The antibody in this design covers a patch of beta strands and neighbouring loops, where aromatic and aliphatic side chains lie among several lysines. The patch belongs to a Phage-Barnase-EndoU-ColicinE5/D-RelE like nuclease 3 domain-containing protein from an unclassified Bacteriovorax.

Target sequence: MKPTSLSEIKISPANIGIALITKLEIDLVHVNYGLDCNTKKYKGKARSNFSEVEIANIFSSLEGLFLNPTGKKDEYLYFAYKIKYLKKFHLLAFCIHKNSINTAGIITLYKIKN

Starting antibody Fv: VH: QVQLQESGPGLVKPSETLSLTCTVSGGSVSSSEAFWGWIRQPPGKGLEWIGSIYLDVFTFYNPSLKSRVTISVDTSKNQFSLKMNSMTAADTAVYYCAREPVPTVDEKRRDAAAYLDYWGQGTLVTVSS VL: QSALTQPPSVSGAPGQRVAISCTGSSANIGAGNSFHWYQQLPRTAPKLLIYGSDLRPSGVPDRFSGSQSGTSASLVITGLQPEDEADYFCQSYDYNNFYSVFGTGTKVTVL

Predicted starting complex, target first:
Amino acid sequence: MKPTSLSEIKISPANIGIALITKLEIDLVHVNYGLDCNTKKYKGKARSNFSEVEIANIFSSLEGLFLNPTGKKDEYLYFAYKIKYLKKFHLLAFCIHKNSINTAGIITLYKIKN
Amino acid sequence: QVQLQESGPGLVKPSETLSLTCTVSGGSVSSSEAFWGWIRQPPGKGLEWIGSIYLDVFTFYNPSLKSRVTISVDTSKNQFSLKMNSMTAADTAVYYCAREPVPTVDEKRRDAAAYLDYWGQGTLVTVSS
Amino acid sequence: QSALTQPPSVSGAPGQRVAISCTGSSANIGAGNSFHWYQQLPRTAPKLLIYGSDLRPSGVPDRFSGSQSGTSASLVITGLQPEDEADYFCQSYDYNNFYSVFGTGTKVTVL
């Protein structure tokens, strides 16, 4: 299912080794919901409630890390990490297009249950 | 504990398609916390990464094999599968499935790279007349 | 054309120390990479031995240790025991081709 709209969020720059990220592209409506892969529908209520500030702070916390891509498909490099924010681990997956190396497209972000 | 088990034919004729399945228990193939991969090892030789799949749909392939390989998931059976077309004698190998956990980043670990923490026992696939 | 080169074999007597090198053979194996090590006993699947260059999974004895210097890594086995006779493979990531690569493998023989 395609996102209904994408927002751009400016962040404090994060140097992740392979790129210096200055903004995010994200579907704020869908990032707070779980995607049901079988039905291609978002589930009813949000699993996590993230503000733009929280999303920006989570990503900016990657500053100074040397992150390896976890894969490549077409013109995109893919990244997936468990990250710690406010004492809780979060799953963050994102991609970078070779022609827009300062922008990270958010694939999924959610708080990991214990 | 996550456990993986390969299944499929042990013998494949030249030019035919290999089809292998990996059954996962103790974890979900749809989990965002792991990639699911295939690796092969020709007899007496080293290991070769074939490809992996993430979130049921994001597939990543060894460039030398990409044209012949498809990896897919069956969420209802908690399985992921390998298809490899146009098999030749050079493709004779033990085929393994394995889990690649999403790496953790915190103040103690400032670098991360993929590793394979659980492996299936392997299945020998022979390509012969 | 493996990106990671290992000696074909090393040997030692019980109780001795052996070291296995894993050398990046291309510029694609950057100094910021981690290296992983796998032990493969005869006719068995590989088993994760070291990850993140120097971390041991639960259940791996502390006589196994790993280290990294630049684009090269080393696995050290101290107090060598007969059950350590196996093949050992390193692994890292190739940034230019964007896939995992394994080393050429090292057979450890216990004399």
């Amino acid at each position: 299912m395609k996102p209904t709209s994408l927002s751009e969020i400016k962040i404090s720059p994060a140097n992740i080794g392979i790129a210096l990220i200055t903004k995010l592209e994200i579907d704020l409506v869908h990032v707070n919901y779980g995607l049901d892969c079988n039905t291609k529908k978002y589930k009813g209520k949000a699993r996590s409630n993230f503000s733009e500030v929280e999303i920006a702070n989570i990503f900016s916390s990657l500053e100074g890390l040397f992150l390896n891509p976890t894969g490549k498909k077409d013109e995109y490099l893919y990244f997936a990490y468990k990250i710690k924010y406010l004492k809780k681990f979060h799953l963050l997956a994102f991609c970078i297009h070779k022609n827009s190396i300062n922008t990270a497209g958010i694939i999924t972000l959610y708080k990991i249950k214990n | 504990q996550v456990q993986l088990q390969e299944s499929g034919p042990g013998l494949v004729k030249p030019s035919e398609t290999l089809s292998l399945t990996c059954t996962v228990s103790g974890g979900s193939v749809s989990s965002s916390e792991a990639f699911w991969g295939w690796i092969r090892q020709p007899p007496g030789k080293g290991l070769e990464w074939i490809g992996s799949i993430y979130l049921d749909v994001f597939t990543f392939y060894n460039p030398s094999l990409k044209s012949r390989v498809t990896i897919s998931v069956d969420t209802s059976k908690n399985q992921f599968s390998l298809k490899m077309n146009s098999m030749t004698a050079a493709d004779t190998a033990v085929y393994y499935c394995a889990r690649e956990p999403v790496p953790t980043v915190d103040e103690k670990r400032r670098d991360a790279a993929a590793y394979l923490d659980y492996w299936g026992q392997g299945t020998l696939v022979t390509v012969s007349s | 054309q493996s990106a990671l080169t290992q000696p074909p074999s090393v040997s030692g007597a019980p109780g001795q120390r052996v070291a296995i090198s894993c050398t990046g053979s291309s510029a694609n194996i950057g100094a910021g990479n981690s290296f992983h090590w796998y032990q493969q006993l005869p006719r068995t699947a590989p088993k994760l031995l070291i990850y993140g260059s120097d971390l041991r999974p639960s259940g791996v004895p502390d006589r196994f240790s790993g280290s990294q210097s630049g684009t090269s890594a080393s696995l050290v086995i101290t107090g060598l025991q007969p059950e350590d006779e196996a093949d050992y493979f390193c692994q890292s990531y190739d940034y230019n081709n964007f896939y995992s690569v394994f080393g050429t493998g090292t057979k450890v023989t216990v004399l």

Residues are numbered sequentially along each chain. Every structure and outcome here comes from computational prediction, and none has been measured. Each round mutates the working design, meaning the best one so far, and is compared with it.

## Round 1: CDR-H2 and CDR-H3

What does heavy-chain D56S/T104Y do?

Result: Predicted affinity is about the same, so the working design stays. Tyr104 lies against target Lys82 and Phe89, as the threonine did, and heavy-chain position 56 has no stable contact either way. Heavy-chain Val105 picks up target Leu67. There seems to be room for a ring at 104, with no evident reward.

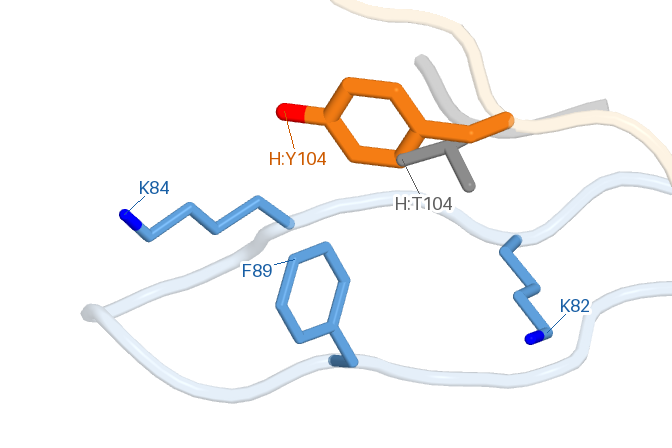
Heavy-chain T104Y near target Lys82, Lys84 and Phe89, with the old side chain gray, the new one orange and the target residues blue. In every panel, a dashed line is a polar contact in that particular model; the text counts only contacts that most of the models share.

## Round 2: Two phenylalanines and a proline

How does heavy-chain F58R/P103F fare with light-chain F98V?

Result: It ranks far lower and is dropped. In the working design, heavy-chain Phe58 rests on target Tyr78 and Ile107, and light-chain Phe98 on target Lys72 and Leu77. Heavy-chain Pro103 meets target Tyr81 and shares a backbone hydrogen bond with Lys82. The variant cannot be placed reliably, so disruption of this packing is only a plausible explanation.

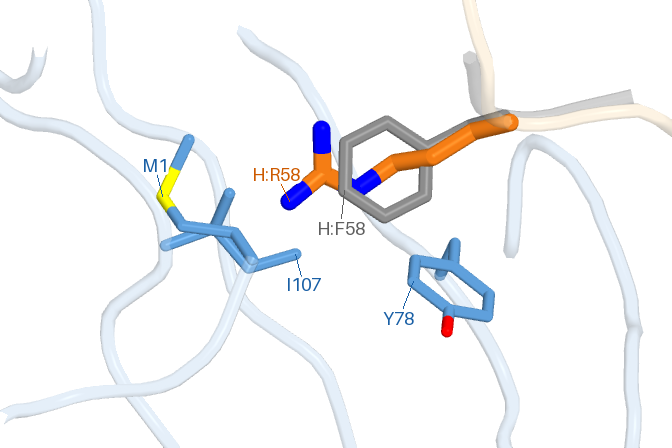
Heavy-chain F58R with target Tyr78 and Ile107.

## Round 3: CDR-H3 and CDR-L1

What happens with heavy-chain V102P and light-chain G32S?

Result: Predicted affinity falls sharply, and neither mutation is kept. Heavy-chain Val102 normally nestles among target Ala80, Tyr81 and Leu91, while light-chain Gly32 only grazes target Phe66. Proline may constrain CDR-H3 awkwardly, but there is no trustworthy model of the new complex to check.

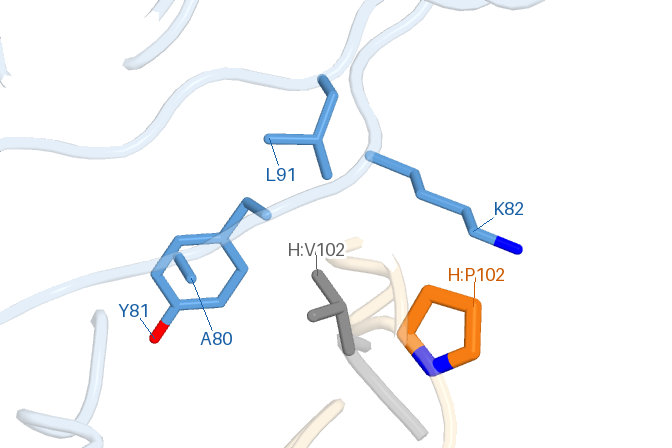
Heavy-chain V102P, overlaid on the earlier pose, with target Ala80, Tyr81, Lys82 and Leu91.

## Round 4: Larger side chains

What comes of heavy-chain F60W/V102I?

Result: The variant is predicted to bind much more weakly and is set aside. Phe60 in CDR-H2 fits against target Gly71, Lys72 and Tyr78, and heavy-chain Val102 against the strand around target Ala80. Both mutations add bulk while keeping similar chemistry, so at least one site may be snug, though the variant's placement is uncertain.

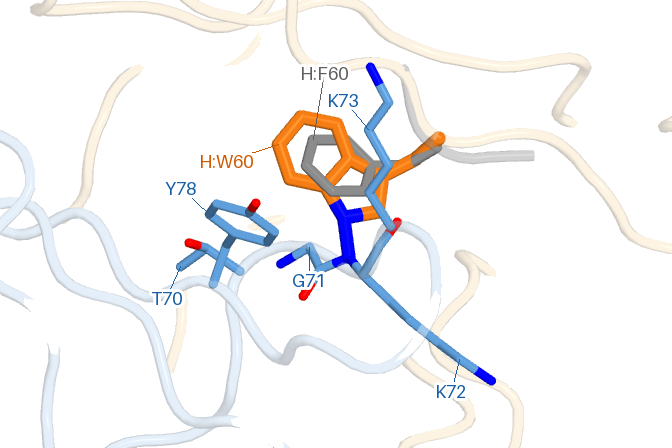
Heavy-chain F60W beside target Gly71, Lys72 and Tyr78.

## Round 5: CDR-H1 and CDR-H3

Where does heavy-chain E33R/F35I/T104V land?

Result: It ranks far lower, leaving the working design unchanged. Heavy-chain Glu33 ordinarily forms a salt bridge with target Lys82, and heavy-chain Phe35 covers target Thr70 and Ala80. Arginine could repel that lysine and isoleucine lacks the flat ring, while valine at 104 is a milder change. Without a dependable structure, these remain inferences.

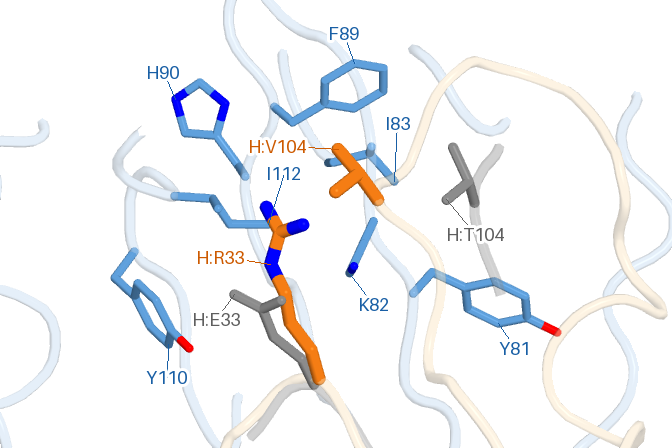
Heavy-chain E33R/T104V, overlaid on the earlier pose, near target Lys82, Phe89, Tyr110 and Ile112.

## Round 6: Glycine, aspartate and tryptophan

What about heavy-chain V102G/T104D with light-chain G32W?

Result: Predicted affinity falls steeply, and the set is discarded. Glycine removes the side chain that meets target Ala80, Tyr81 and Leu91. Aspartate brings charge near target Phe89 as well as Lys82, and tryptophan adds bulk by target Phe66. Any of these could matter, and no convincing binding mode emerges to separate them.

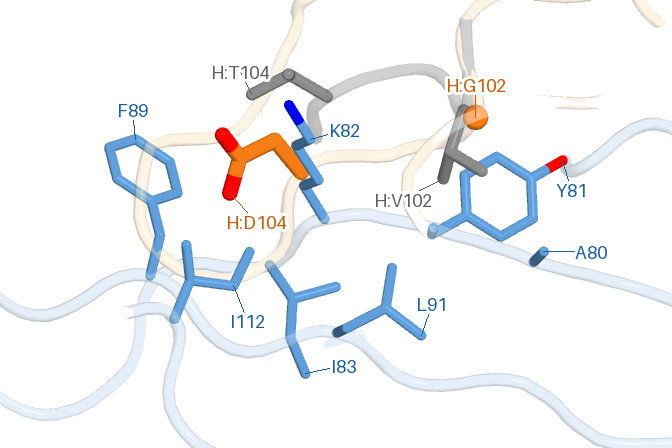
Heavy-chain V102G/T104D, overlaid on the earlier pose, with target Ala80, Tyr81, Lys82, Phe89 and Leu91.

## Round 7: Three separate loops

How do heavy-chain S32K/Y54V and light-chain F98N affect the prediction?

Result: The variant ranks far lower and is not kept. Heavy-chain Lys32 still touches target Tyr110 but loses serine's hydrogen bond to it and the contact with Leu91. Heavy-chain Val54 no longer reaches target Ala80, which also slips away from heavy-chain Val102. Light-chain Asn98 stays against target Lys72 and Leu77, while light-chain Tyr95 loses its hydrogen bond to target Asn68. Thinner coverage of the strands may explain the drop.

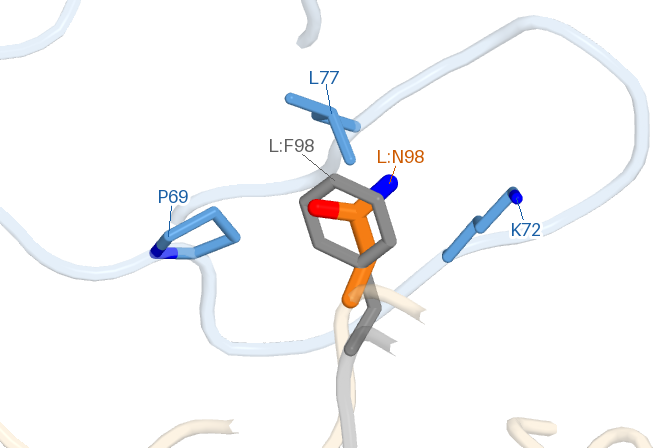
Light-chain F98N with target Pro69, Lys72 and Leu77.

## Round 8: Two hydroxyl groups

What follows from heavy-chain L55S and light-chain F98Y?

Result: The pair is predicted to bind more tightly and enters the working design. Light-chain Tyr98 keeps the ring against target Lys72 and Leu77 and also reaches Pro69. Heavy-chain position 55 has no consistent partner before or after. Elsewhere, heavy-chain Pro103 gains target Thr70, and heavy-chain Ser32 switches its hydrogen bond from target Tyr110 to Arg47. Tyrosine's wider reach may help, but neither mutation is tested alone.

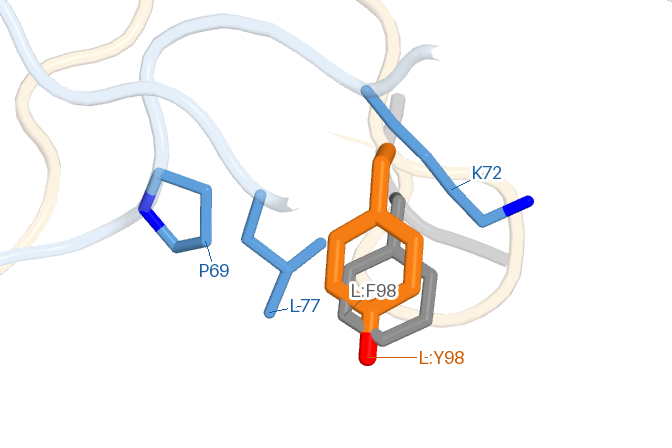
Light-chain F98Y with target Pro69, Lys72 and Leu77.

## Round 9: A pair of isoleucines

What does heavy-chain F58I/T104I change?

Result: Predicted affinity rises, and both mutations carry forward. Heavy-chain Phe58 has by now shifted toward target Gly34, Leu35 and Asp36 while holding Ile107, whereas isoleucine settles against target Tyr78 and Ile107. Heavy-chain Ile104 presses against target Lys82 and Phe89, which the threonine was only brushing. A branched hydrocarbon plausibly suits these rings and the lysine's nonpolar stem. The hydrogen bond from heavy-chain Ser32 to target Arg47 disappears.

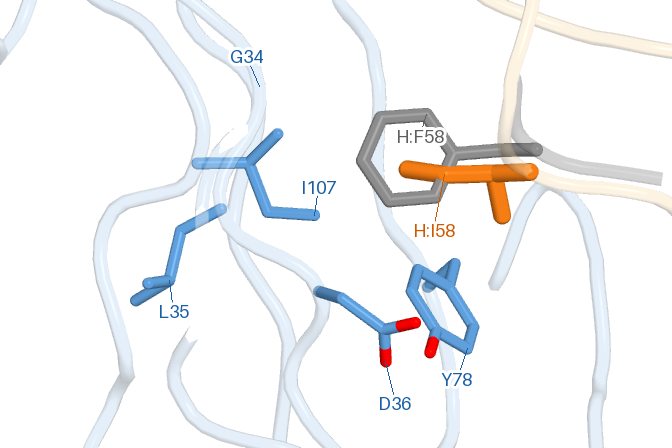
Heavy-chain F58I among target Gly34, Leu35, Asp36, Tyr78 and Ile107.

## Round 10: CDR-H2, CDR-H3 and CDR-L3

How does heavy-chain D56G/V105I do alongside light-chain Y95S?

Result: It ranks about level and is not adopted. Heavy-chain Gly56 gives up the salt bridge that aspartate now makes with target Lys43, and light-chain Ser95 lets go of target Asn68. Heavy-chain Ile105 retains target Leu65, Tyr81, Ile83 and the backbone bond to Lys82, but loses Leu67. Heavy-chain Ala112 gains target Tyr81. The lost contacts may be minor, or the changes may offset one another.

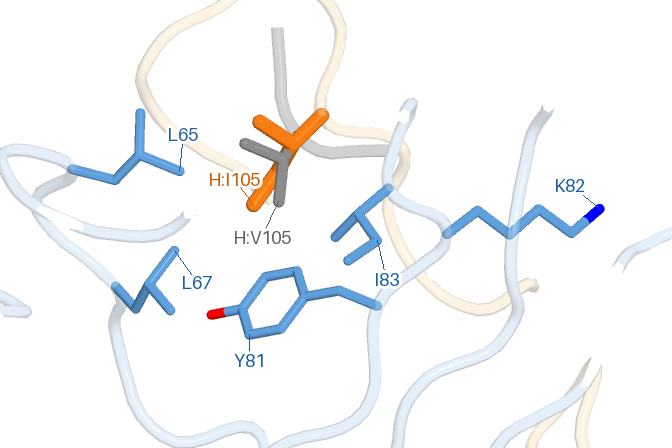
Heavy-chain V105I with target Leu65, Leu67, Tyr81, Lys82 and Ile83.

## Round 11: Valine, isoleucine and glutamine

What happens when heavy-chain S55V/V105I joins light-chain Y98Q?

Result: This variant is predicted to bind more weakly and is dropped. Heavy-chain Ser55 now hydrogen-bonds to target Lys43 in the working design, whereas valine merely skims target Gly34 and Ile107. Light-chain Gln98 keeps target Lys72 but loses Pro69 and Leu77. Heavy-chain Ile105 behaves as in round 10, so suspicion falls on the other two mutations.

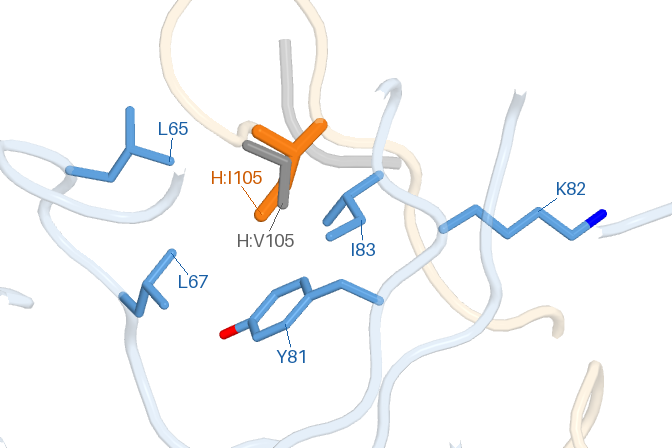
Heavy-chain V105I beside target Leu65, Leu67, Tyr81 and Ile83.

## Round 12: Proline and glycine

What is the effect of heavy-chain T59P/A114G?

Result: Predicted affinity hardly moves, so the working design stands. Pro59 in CDR-H2 makes fuller contact with target Lys73 than threonine does, while position 114 in CDR-H3 has no lasting contact in either form. Heavy-chain Val105 loses target Ile83, perhaps cancelling a small gain.

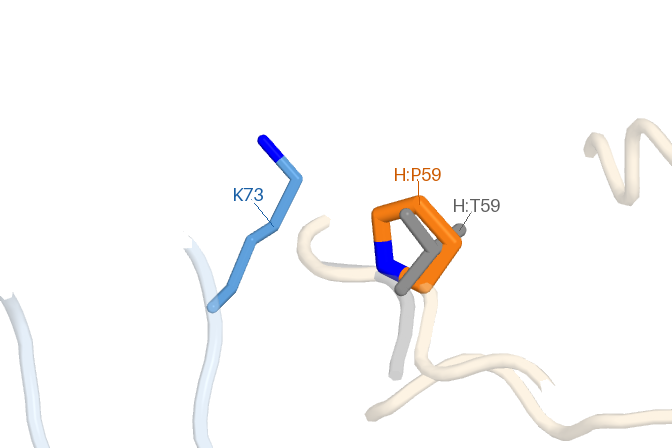
Heavy-chain T59P next to target Lys73.

## Round 13: Both CDR3 loops

Where do heavy-chain E100R and light-chain Y95T/N96S lead?

Result: The variant ranks higher and becomes the working design. Heavy-chain Glu100 had no stable partner, but arginine lies against target Thr70 and hydrogen-bonds to its backbone. Light-chain Tyr93 gains a bond to that backbone too, light-chain Tyr98 adds target Gly71, and heavy-chain Glu33 adds target Ile112. Light-chain Thr95 has only a glancing contact with target Asn68, and light-chain position 96 stays unengaged. Arginine, a long hydrogen-bond donor, is a likely contributor, though its effect is not isolated.

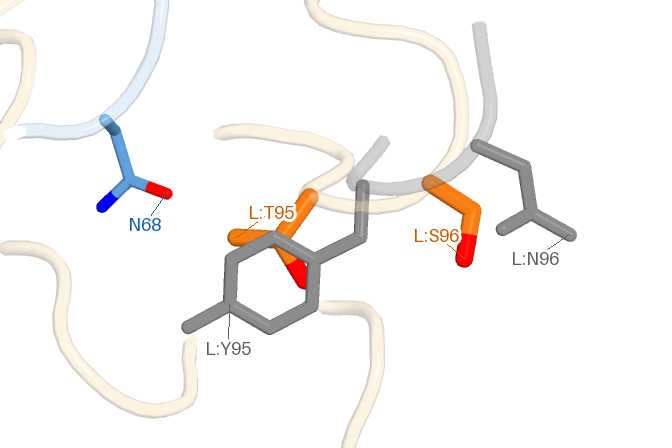
Light-chain Y95T/N96S near target Asn68.

## Round 14: Aspartate and valine

How does heavy-chain S32D/A112V compare?

Result: Predicted affinity is essentially unchanged, and neither mutation is kept. Heavy-chain Asp32 retains target Leu91 and Tyr110, adding Thr108 and a salt bridge with Arg47. Heavy-chain Val112 loses alanine's faint contacts around target Pro69 and Tyr81, and heavy-chain Val102 loses target Leu91. The new salt bridge may be offset by these losses.

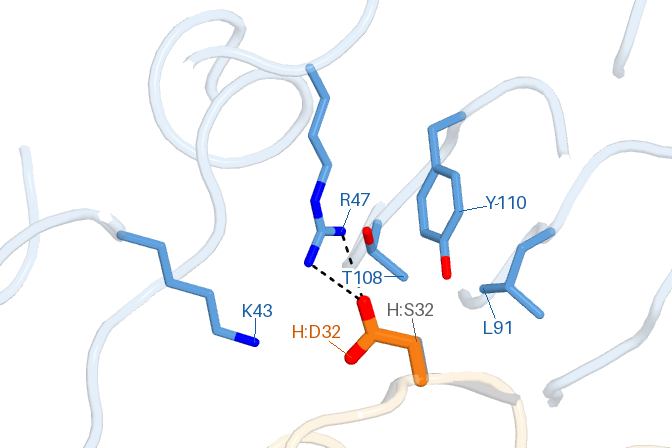
Heavy-chain S32D with target Arg47, Leu91, Thr108 and Tyr110.

## Round 15: Leucine and proline

What does heavy-chain S55L/V102P bring?

Result: Predicted affinity falls, and the pair is discarded. Heavy-chain Leu55 lacks serine's hydrogen bond to target Lys43 and only brushes Ile107. Heavy-chain Pro102 holds target Tyr81 and Leu91 but loses Ala80. Heavy-chain Ser30 and Ile58 also lose their contacts with target Lys43 and Ile107, respectively. Either mutation could be responsible.

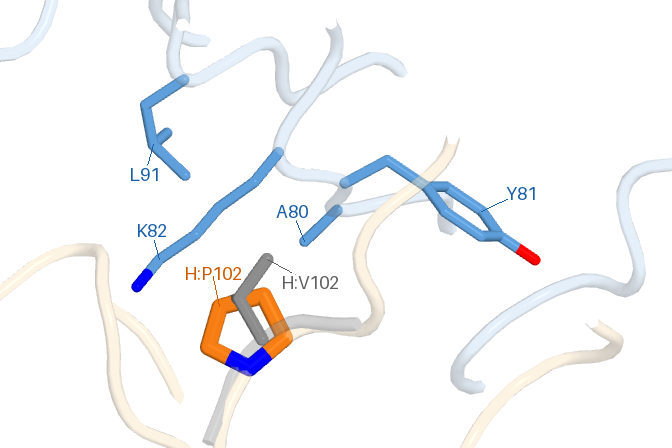
Heavy-chain V102P with target Ala80, Tyr81, Lys82 and Leu91.

## The final design

The best design comes from round 13 and ranks far higher than the start, with a confidently predicted interface. It carries heavy-chain L55S/F58I/E100R/T104I and light-chain Y95T/N96S/F98Y.

Final sequence: VH: QVQLQESGPGLVKPSETLSLTCTVSGGSVSSSEAFWGWIRQPPGKGLEWIGSIYSDVITFYNPSLKSRVTISVDTSKNQFSLKMNSMTAADTAVYYCARRPVPIVDEKRRDAAAYLDYWGQGTLVTVSS VL: QSALTQPPSVSGAPGQRVAISCTGSSANIGAGNSFHWYQQLPRTAPKLLIYGSDLRPSGVPDRFSGSQSGTSASLVITGLQPEDEADYFCQSYDTSNYYSVFGTGTKVTVL

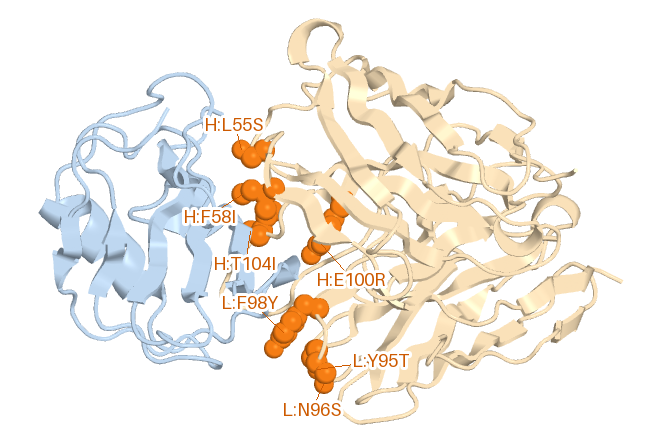
The whole final complex, with the target pale blue, the binder pale orange and side chains that differ from the start as orange spheres.

## What this target wants

The predictions favor a CDR-H3 that runs along the target strand from Ala80 to Ile83, with heavy-chain Pro103 and Val105 bonding backbone to backbone with target Lys82. Nonpolar side chains surround that pairing: on the heavy chain, valine at 102, isoleucine at 58 and 104, and the original rings at 35, 54 and 60. At light-chain 98 they favor an aromatic ring, with tyrosine spanning target Pro69, Gly71, Lys72 and Leu77.

The favored polar residues on the heavy chain are Glu33 facing target Lys82, Ser55 facing target Lys43, and Arg100 reaching the backbone of target Thr70 alongside light-chain Tyr93. Heavy-chain 56 and light-chain 95 appear more forgiving.

The lower-ranked variants suggest avoiding replacement of heavy-chain Val102, positive charge at heavy-chain 32, 33 or 58, a hydrophobic residue at heavy-chain 55, and loss of the ring at light-chain 98. Because every round combines mutations, each of these preferences is an inference from predictions for groups of changes.